Reshaping a nanobody against a YCII-related protein

The surface covered by this nanobody included a helical stretch of the target, where greasy side chains sat among polar and charged ones, and a nearby polar loop. The target was a YCII-related domain-containing protein from a Phycisphaerales bacterium, possibly one domain of a longer chain. Every structure here was a prediction, and every outcome was inferred from those predictions, not measured.

Target sequence: MKFVILLEKTASPDAFQAVVPDHVAYMDDLHRRGALIAGGPFQDGRGGMVIIEAGDAAAARAIAQADPFIARGVETYSLRTWMVLTPVGPELLTRDGT

Starting nanobody: QVKLQQSGGGLVQPGGSLRLSCAASESVTNVLSMGWYRQAPGNQRELVATIFSDGSIDYADSVKGRFTISRDNAKNTVYLQMNNLEPGDTAVYYCNLKVRLSRFGAYEYWGQGTQVTVSS

Here is the predicted structure of the unmutated complex.
Amino acid sequence: MKFVILLEKTASPDAFQAVVPDHVAYMDDLHRRGALIAGGPFQDGRGGMVIIEAGDAAAARAIAQADPFIARGVETYSLRTWMVLTPVGPELLTRDGT
Amino acid sequence: QVKLQQSGGGLVQPGGSLRLSCAASESVTNVLSMGWYRQAPGNQRELVATIFSDGSIDYADSVKGRFTISRDNAKNTVYLQMNNLEPGDTAVYYCNLKVRLSRFGAYEYWGQGTQVTVSS
Repeated sequence: MKFVILLEKTASPDAFQAVVPDHVAYMDDLHRRGALIAGGPFQDGRGGMVIIEAGDAAAARAIAQADPFIARGVETYSLRTWMVLTPVGPELLTRDGT
Repeated sequence: QVKLQQSGGGLVQPGGSLRLSCAASESVTNVLSMGWYRQAPGNQRELVATIFSDGSIDYADSVKGRFTISRDNAKNTVYLQMNNLEPGDTAVYYCNLKVRLSRFGAYEYWGQGTQVTVSS
């Protein structure tokens, strides 16, 4: 099942930046586990989105709550189950992410 | 480590022009974007203009046709030319640099802010 984690910044820029290396390491771990579909910041600088694969909502919530951005309180999140109706374009999987 | 130094800004009458500059303290590799944001009192910081590493540009609807973002890579500098300024453009303007840390994330760097005041 696919889930959308919507992140919103709640901390000063300096406090947020201090957590970024740990968040990057966590994203790498999710990718190695096959749980990371896509992720990145919004251009407005106020938050971001992470799309994950998980077995159920409880597993998805555990993934979200373990994110250093959320666990250290520099972002809040919402979690929504996402029904994918459209095909996934090859550009999402291969462009700039290699 | 990377520091963004802003210059320009000030007080201008409606219909006037200003040019903002933002210089990075060093040459930066793996740039994803450089851009300008603004924050008026009581509001959240909002996007004004972004130039991406591929040269594409995104403007907020409120500034299209009046503002122009440009970049000088040799000087590690981004500019914002602001023409036909309106009172609603009054804000603190921040430059922003997004740099890829890895394929899993990016750093953001912010300038110190520059006040722009449009007042008769």

Residues are numbered sequentially along each chain, not by an antibody scheme. In the starting model, the nanobody's third binding loop, CDR3, lay against the helical stretch. Its framework residue Tyr37 hydrogen-bonded to the backbone of target Gln43, in the polar loop. Each mutant was built on the best design so far and compared with it.

The first mutant combined Thr50Leu in CDR2 with Arg100Asn and Phe104Tyr in CDR3. Thr50 had grazed target Gln43, Arg100 had grazed target Asp96, and Phe104 had rested against target Met27, Asp28, His31 and Leu36. The combination was computed to be strongly unfavorable, and no reliable binding arrangement emerged. Burying tyrosine's hydroxyl could have been costly, but none of the three mutations could be blamed individually.

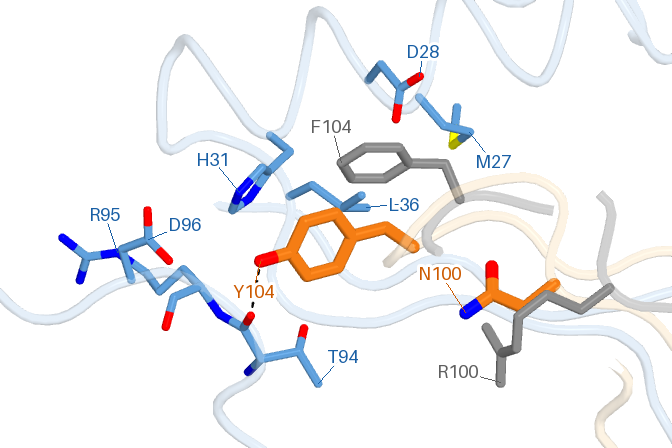
Phe104Tyr and Arg100Asn near target Met27, Asp28, His31, Leu36 and Asp96, with old side chains in gray, new ones in orange and target residues in blue. Dashes in these pictures mark polar contacts in a single prediction; the text counts only contacts that most of the models share.

Next came Leu101Val and Tyr107Phe, both in CDR3. Leu101 had leaned on target Val24, and Tyr107 had covered target Gln17, Val20 and Pro21. This pair was computed to be neutral and was not kept. The shorter Val101 only brushed Val24, while Phe107 retained the tyrosine's partners, suggesting that those contacts came from the ring and did not need the hydroxyl.

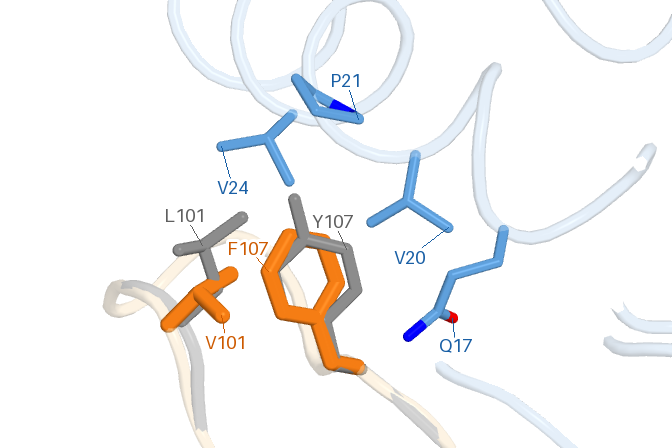
Tyr107Phe and Leu101Val beside target Gln17, Val20, Pro21 and Val24.

Phe52Asn replaced a CDR2 ring that lay against target Gln43 with a small polar side chain. The computed outcome was essentially unchanged, so Phe52 stayed. Asn52 hardly reached Gln43, which implied that close packing from this position contributed little.

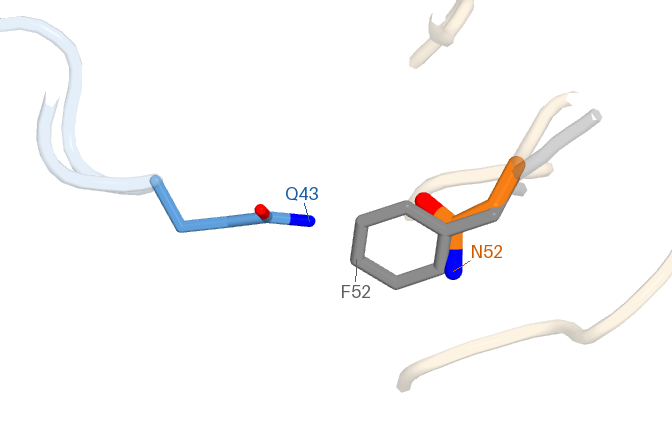
Phe52Asn next to target Gln43.

Arg100Gly removed the CDR3 side chain that made glancing contact with target Asp96. It was computed to be highly unfavorable, leaving the nanobody without a dependable placement. So faint a contact did not readily explain the loss. Arginine may have supported the loop's shape or offered a useful positive charge, and glycine may also have loosened the backbone.

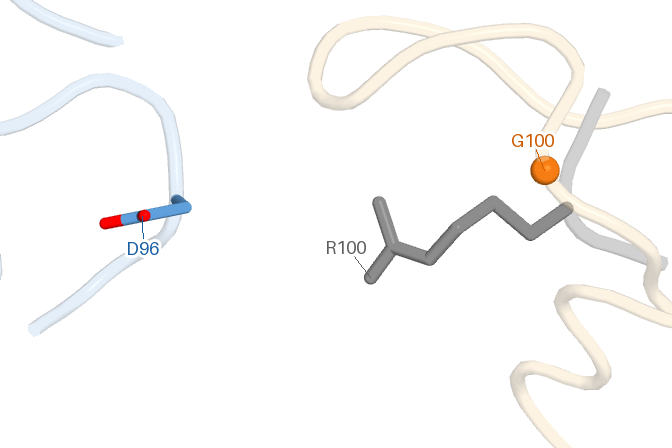
Arg100Gly near target Asp96.

Another mutant joined Ser33Leu in CDR1 to Arg100Asn and Tyr107Trp. Ser33 had been at the edge of target Gln43, Arg100 near target Asp96, and Tyr107 on target Gln17, Val20 and Pro21. Together they were computed to be very unfavorable, with no convincing complex. Their effects could not be separated, although every mutant lacking Arg100 had now fared badly.

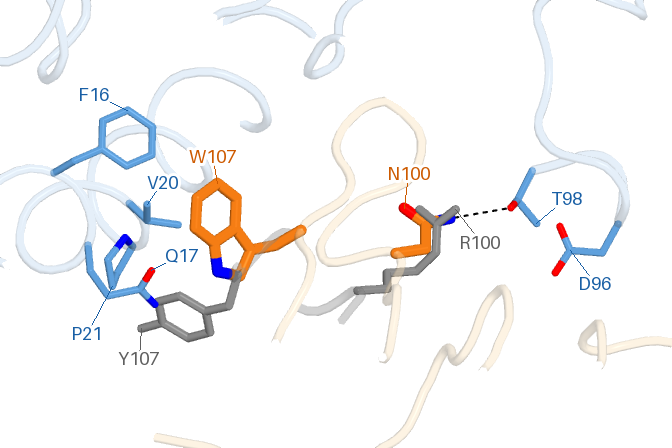
Tyr107Trp and Arg100Asn with target Phe16, Gln17, Val20, Pro21, Asp96 and Thr98.

Glu108Asp shortened an acidic CDR3 side chain by one carbon. Glu108 had formed a salt bridge with target Lys9 and a backbone hydrogen bond to target Gln17. The mutation was computed to be favorable, and this became the best design so far. Asp108 kept the hydrogen bond but gave up the salt bridge. Nanobody Tyr107 also slipped off target Pro21, and Trp110 off target Pro13. These losses did not explain the gain, though the shorter side chain may have suited the loop's conformation.

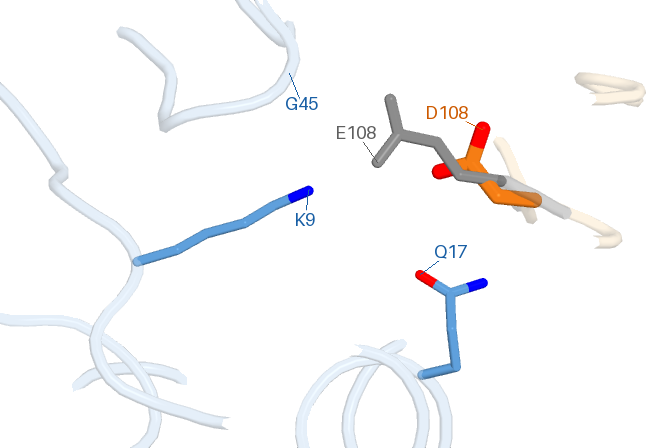
Glu108Asp among target Lys9, Gln17 and Gly45.

On that background came Met34Lys in CDR1 and Tyr107Arg. Met34 had made no lasting contact with the target, while Tyr107 still lay on target Gln17 and Val20. The pair was computed to be favorable, and both were carried forward. Lys34 remained out of steady contact, Arg107 only skimmed the tyrosine's partners, and framework Leu47 settled against target Gln43. Added positive charge might have suited the target's nearby acidic residues, but the contacts gave no clear reason, and neither mutation could be credited alone.

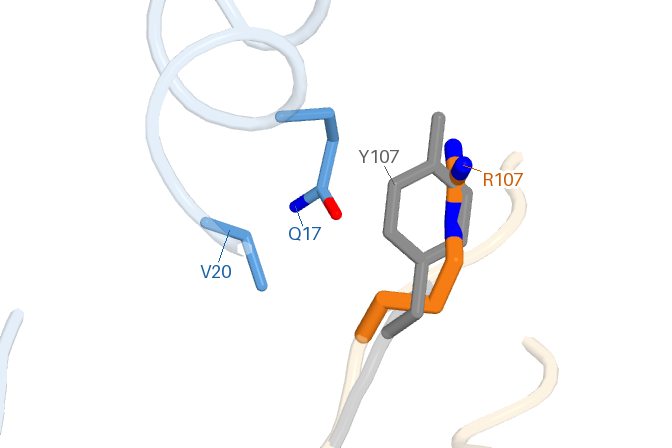
Tyr107Arg beside target Gln17 and Val20.

Arg103Asn and Gly105Leu altered the CDR3 residues on either side of Phe104. Arg103 had lightly touched target His31 and Thr98, and Gly105 had lain just within reach of target Val24. This mutant was computed to be sharply unfavorable and could not be placed with confidence. Leucine may have crowded the helix or hindered a turn that needed glycine, though losing the arginine could equally have mattered.

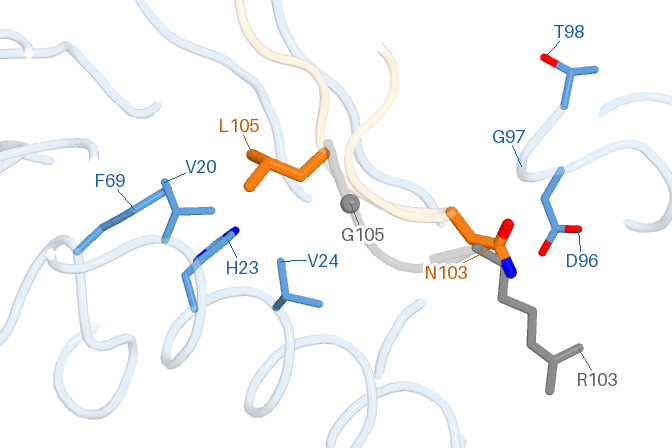
Gly105Leu and Arg103Asn with target Val20, His23, Val24, Phe69, Asp96 and Thr98.

Phe52Leu, Ser102Arg and Arg107Trp were then tried together. Phe52 had rested on target Gln43, while in CDR3 Ser102 had brushed target Val24 and Arg107 had skimmed target Gln17 and Val20. The set was computed to be neutral and was put aside. Leu52 still lay against Gln43, Arg102 leaned on Val24 and formed a salt bridge with target Asp28, and Trp107 covered Gln17, Val20 and target Pro21. Nanobody Leu47 lost its contact with Gln43. The new interactions may have been offset by the cost of fitting larger side chains into the loop.

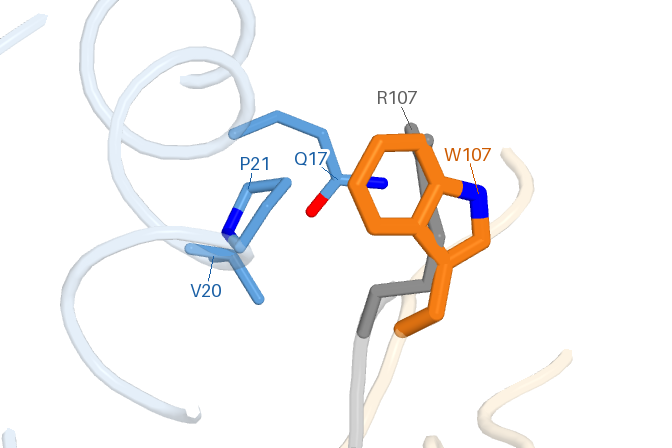
Arg107Trp with target Gln17, Val20 and Pro21.

Phe104Ile exchanged the ring nestled among target Met27, Asp28, His31 and Leu36 for a branched aliphatic side chain. The swap was computed to be strongly unfavorable, and the model no longer settled on a credible complex. Hydrophobicity alone was apparently not enough here. A flat ring probably fitted against the methionine and histidine in a way that isoleucine could not.

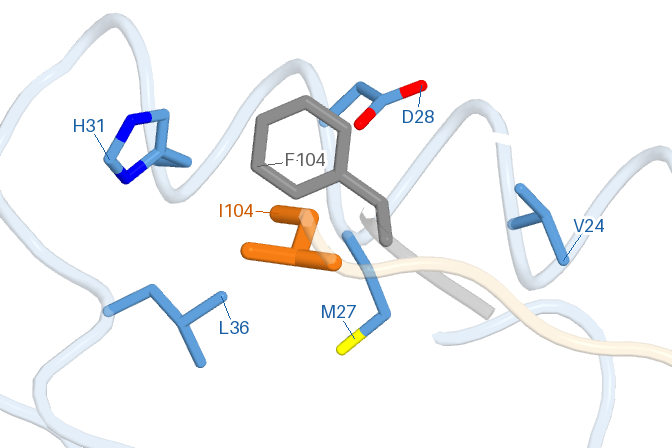
Phe104Ile among target Val24, Met27, Asp28, His31 and Leu36.

Arg107Trp was also tested alone, replacing the arginine that skimmed target Gln17 and Val20. It was computed to make no real difference, so Arg107 remained. The tryptophan spread across Gln17, Val20 and target Pro21, but that broader packing may only have compensated for whatever the charged side chain had supplied.

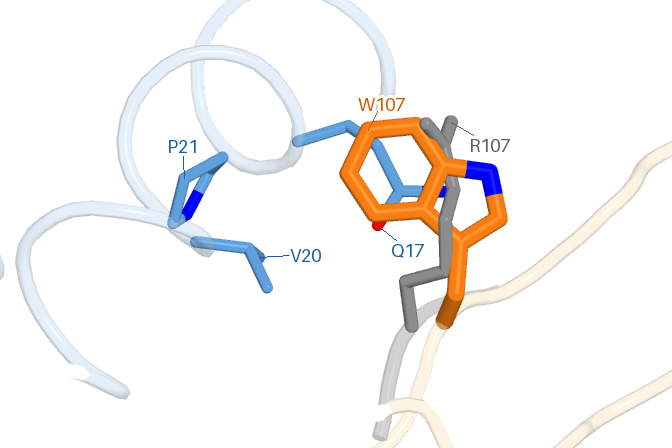
Arg107Trp as a single mutation, beside target Gln17, Val20 and Pro21.

The next mutant carried Thr29Pro in CDR1, Phe104Val and Arg107Tyr. Thr29 had no stable target contact, Phe104 sat among target Met27, Asp28, His31 and Leu36, and Arg107 grazed target Gln17 and Val20. The result was computed to be heavily unfavorable. Val104 nevertheless reached the same residues as the ring, Tyr107 lay on Val20, nanobody Arg103 pressed against His31, and Pro29 stayed out of steady contact. Given the isoleucine result, valine was a plausible culprit, since touching the same neighbors need not mean filling the same space. Proline could also have disturbed CDR1.

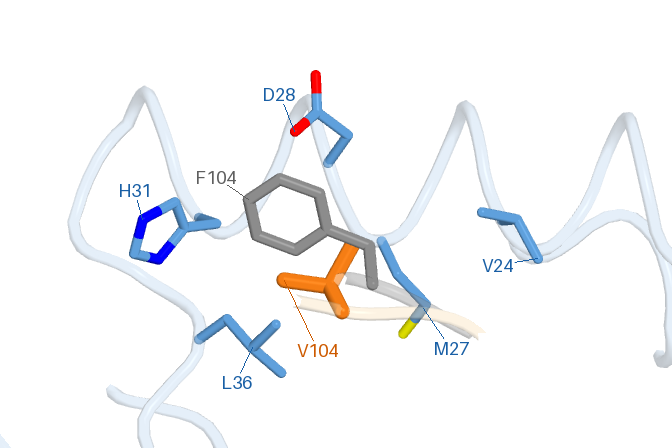
Phe104Val with target Val24, Met27, Asp28, His31 and Leu36.

Ser102Arg, taken singly, put a long charged side chain where serine had brushed target Val24. It was computed to be very unfavorable, with no trustworthy arrangement of the two proteins. The same arginine had been tolerated alongside Leu52 and Trp107, so its fit seemed to depend on the rest of the nanobody.

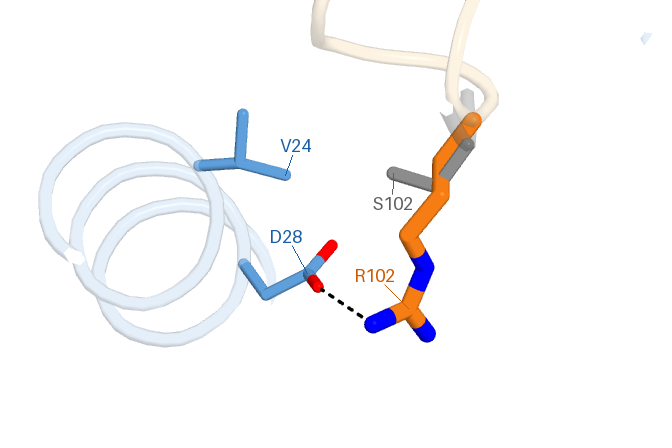
Ser102Arg near target Val24 and Asp28.

Leu101Ala trimmed a CDR3 side chain that, in the best design so far, only lightly touched target Val20 and Val24. This mutation was computed to be strongly unfavorable and yielded no well-defined complex. Valine had been tolerated here in an earlier double mutant, so alanine may have fallen below the bulk needed to cover the helix or brace the loop.

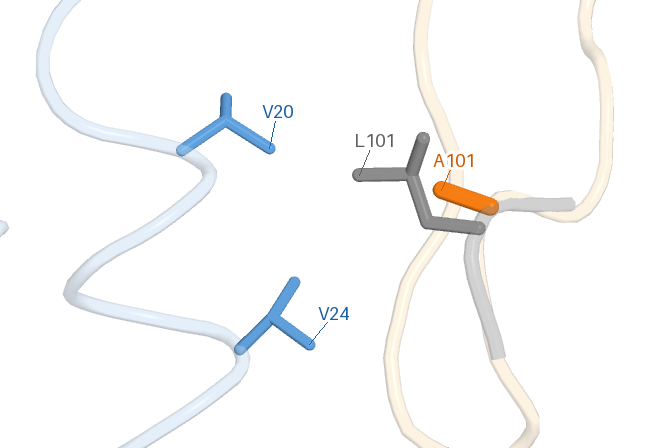
Leu101Ala beside target Val20 and Val24.

Val31Ile added a carbon to a CDR1 residue with no persistent target contact. The mutant was computed to be neutral and was not adopted. Ile31 likewise stayed clear of the target, as might be expected of a conservative change outside the interface.

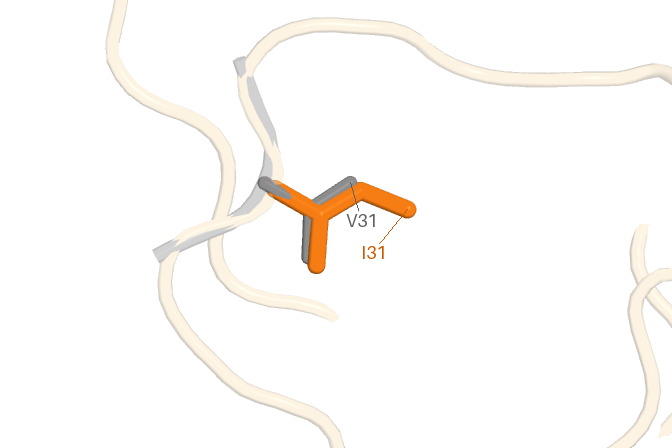
Val31Ile, with no target residue close enough to be drawn.

Leu101Phe placed a ring where leucine had lightly touched target Val20 and Val24. The computation found it markedly unfavorable. Phe101 did pack against both valines, and nanobody Asp58 gained packing and a hydrogen bond with target Gln43. Those contacts did not account for the decline, but the ring may have strained the loop as it then stood.

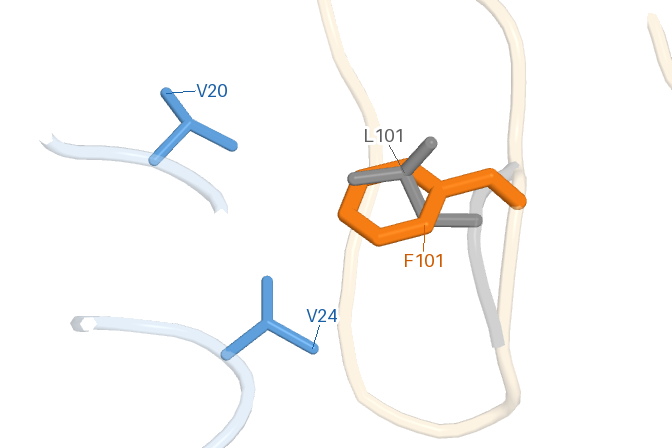
Leu101Phe with target Val20 and Val24.

Leu101Phe, Ser102Arg and Arg107Trp were then combined, replacing three CDR3 residues that had only light contact with target Gln17, Val20 and Val24. This mutant was computed to be favorable and became the best design so far. Phe101 covered Val20, Val24 and target Pro21, Arg102 lay on Val24 without the salt bridge to target Asp28, and Trp107 covered Gln17, Val20 and Pro21. Nanobody Ser33 gained a hydrogen bond to target Gln43, while nanobody Gln44, Leu47 and Phe104 lost their packing on target Arg46, Gln43 and Leu36, respectively.

Singly, two of these mutations had been strongly unfavorable and the third neutral, so the gain belonged to the combination. The two rings shared Val20 and Pro21 and may have formed a continuous hydrophobic face, with Trp107 helping the loop accommodate its other new residues.

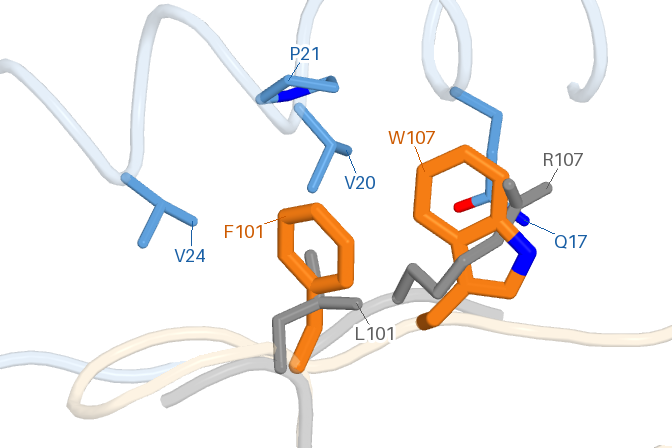
Leu101Phe and Arg107Trp with target Gln17, Val20, Pro21 and Val24.

Phe52Leu was tried on this new background, where the CDR2 ring still rested on target Gln43. The computed outcome barely moved, and Phe52 was retained. Leu52 only grazed Gln43, and the hydrogen bond from nanobody Ser33 disappeared. Neither interaction therefore seemed essential.

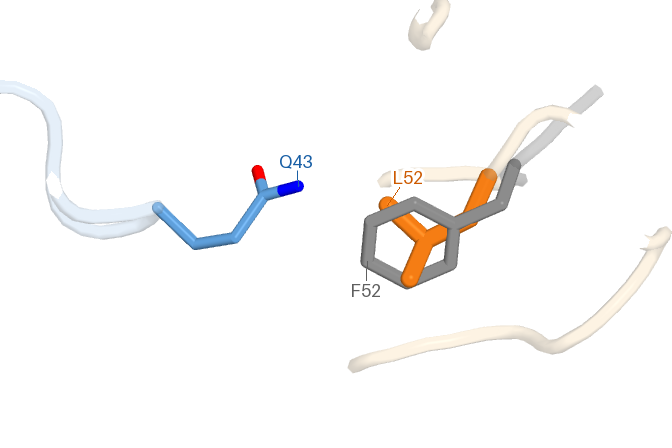
Phe52Leu next to target Gln43.

Asp108Tyr put a large aromatic side chain at the CDR3 position that made a backbone hydrogen bond to target Gln17. It was computed to be severely unfavorable, and no reliable complex was predicted. A backbone bond can in principle survive a side-chain swap, so tyrosine's bulk or the loss of negative charge may have disturbed the local fit.

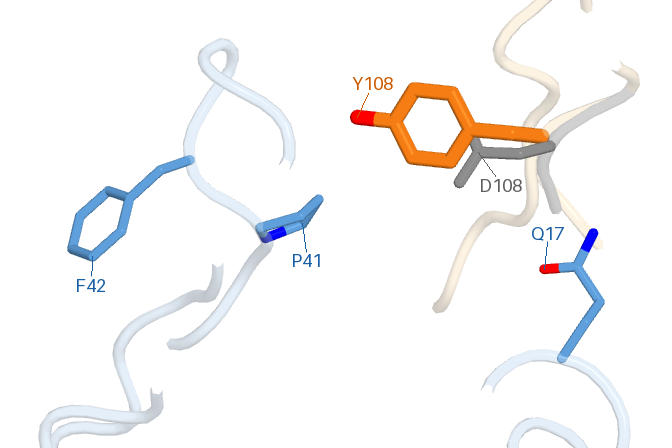
Asp108Tyr, laid onto the earlier design's pose, with target Gln17, Pro41 and Phe42.

The best design overall carried Met34Lys, Leu101Phe, Ser102Arg, Tyr107Trp (by way of arginine) and Glu108Asp. It was computed to be far more favorable than the starting nanobody, and its interface was predicted with confidence.

Final nanobody: QVKLQQSGGGLVQPGGSLRLSCAASESVTNVLSKGWYRQAPGNQRELVATIFSDGSIDYADSVKGRFTISRDNAKNTVYLQMNNLEPGDTAVYYCNLKVRFRRFGAWDYWGQGTQVTVSS

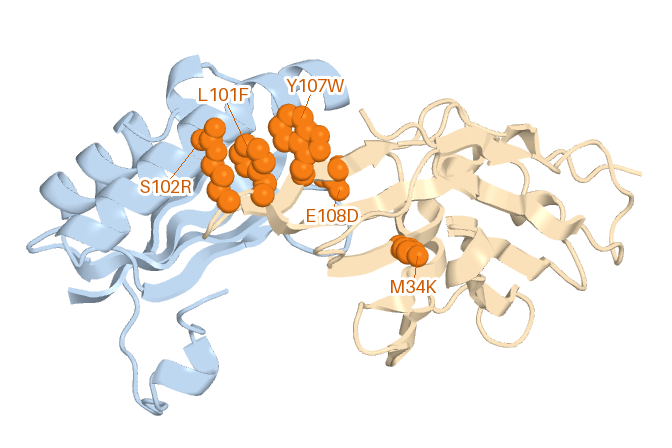
The whole final complex, with the target in pale blue, the nanobody in pale orange and side chains that differ from the start as orange spheres.

For this target, the predictions favored a CDR3 that covered the helical stretch with rings. Phe104 sat against target Met27, Asp28 and His31, and no mutant that replaced it held up, although only isoleucine was tested alone. Phe101, Arg102 and Trp107 covered the surface from target Gln17 to Val24 and were favored as a set. At position 108, beside target Gln17, a short acidic side chain did best. Around target Gln43, nanobody Ser33 and Tyr37 supplied hydrogen bonds and Thr50 and Phe52 supplied packing, with position 52 accepting smaller residues. Lys34 was kept without a demonstrated role of its own.

The predictions argued against removing Arg100, despite its faint contact, and against alanine at 101, branched aliphatic residues at 104, tyrosine at 108, and changing Arg103 and Gly105 together. They also disfavored adding Phe101 or Arg102 singly. Extra contacts were no guarantee of better predicted binding, and the favored side chains appeared to be those that suited both the target's helix and their neighbors in the loop.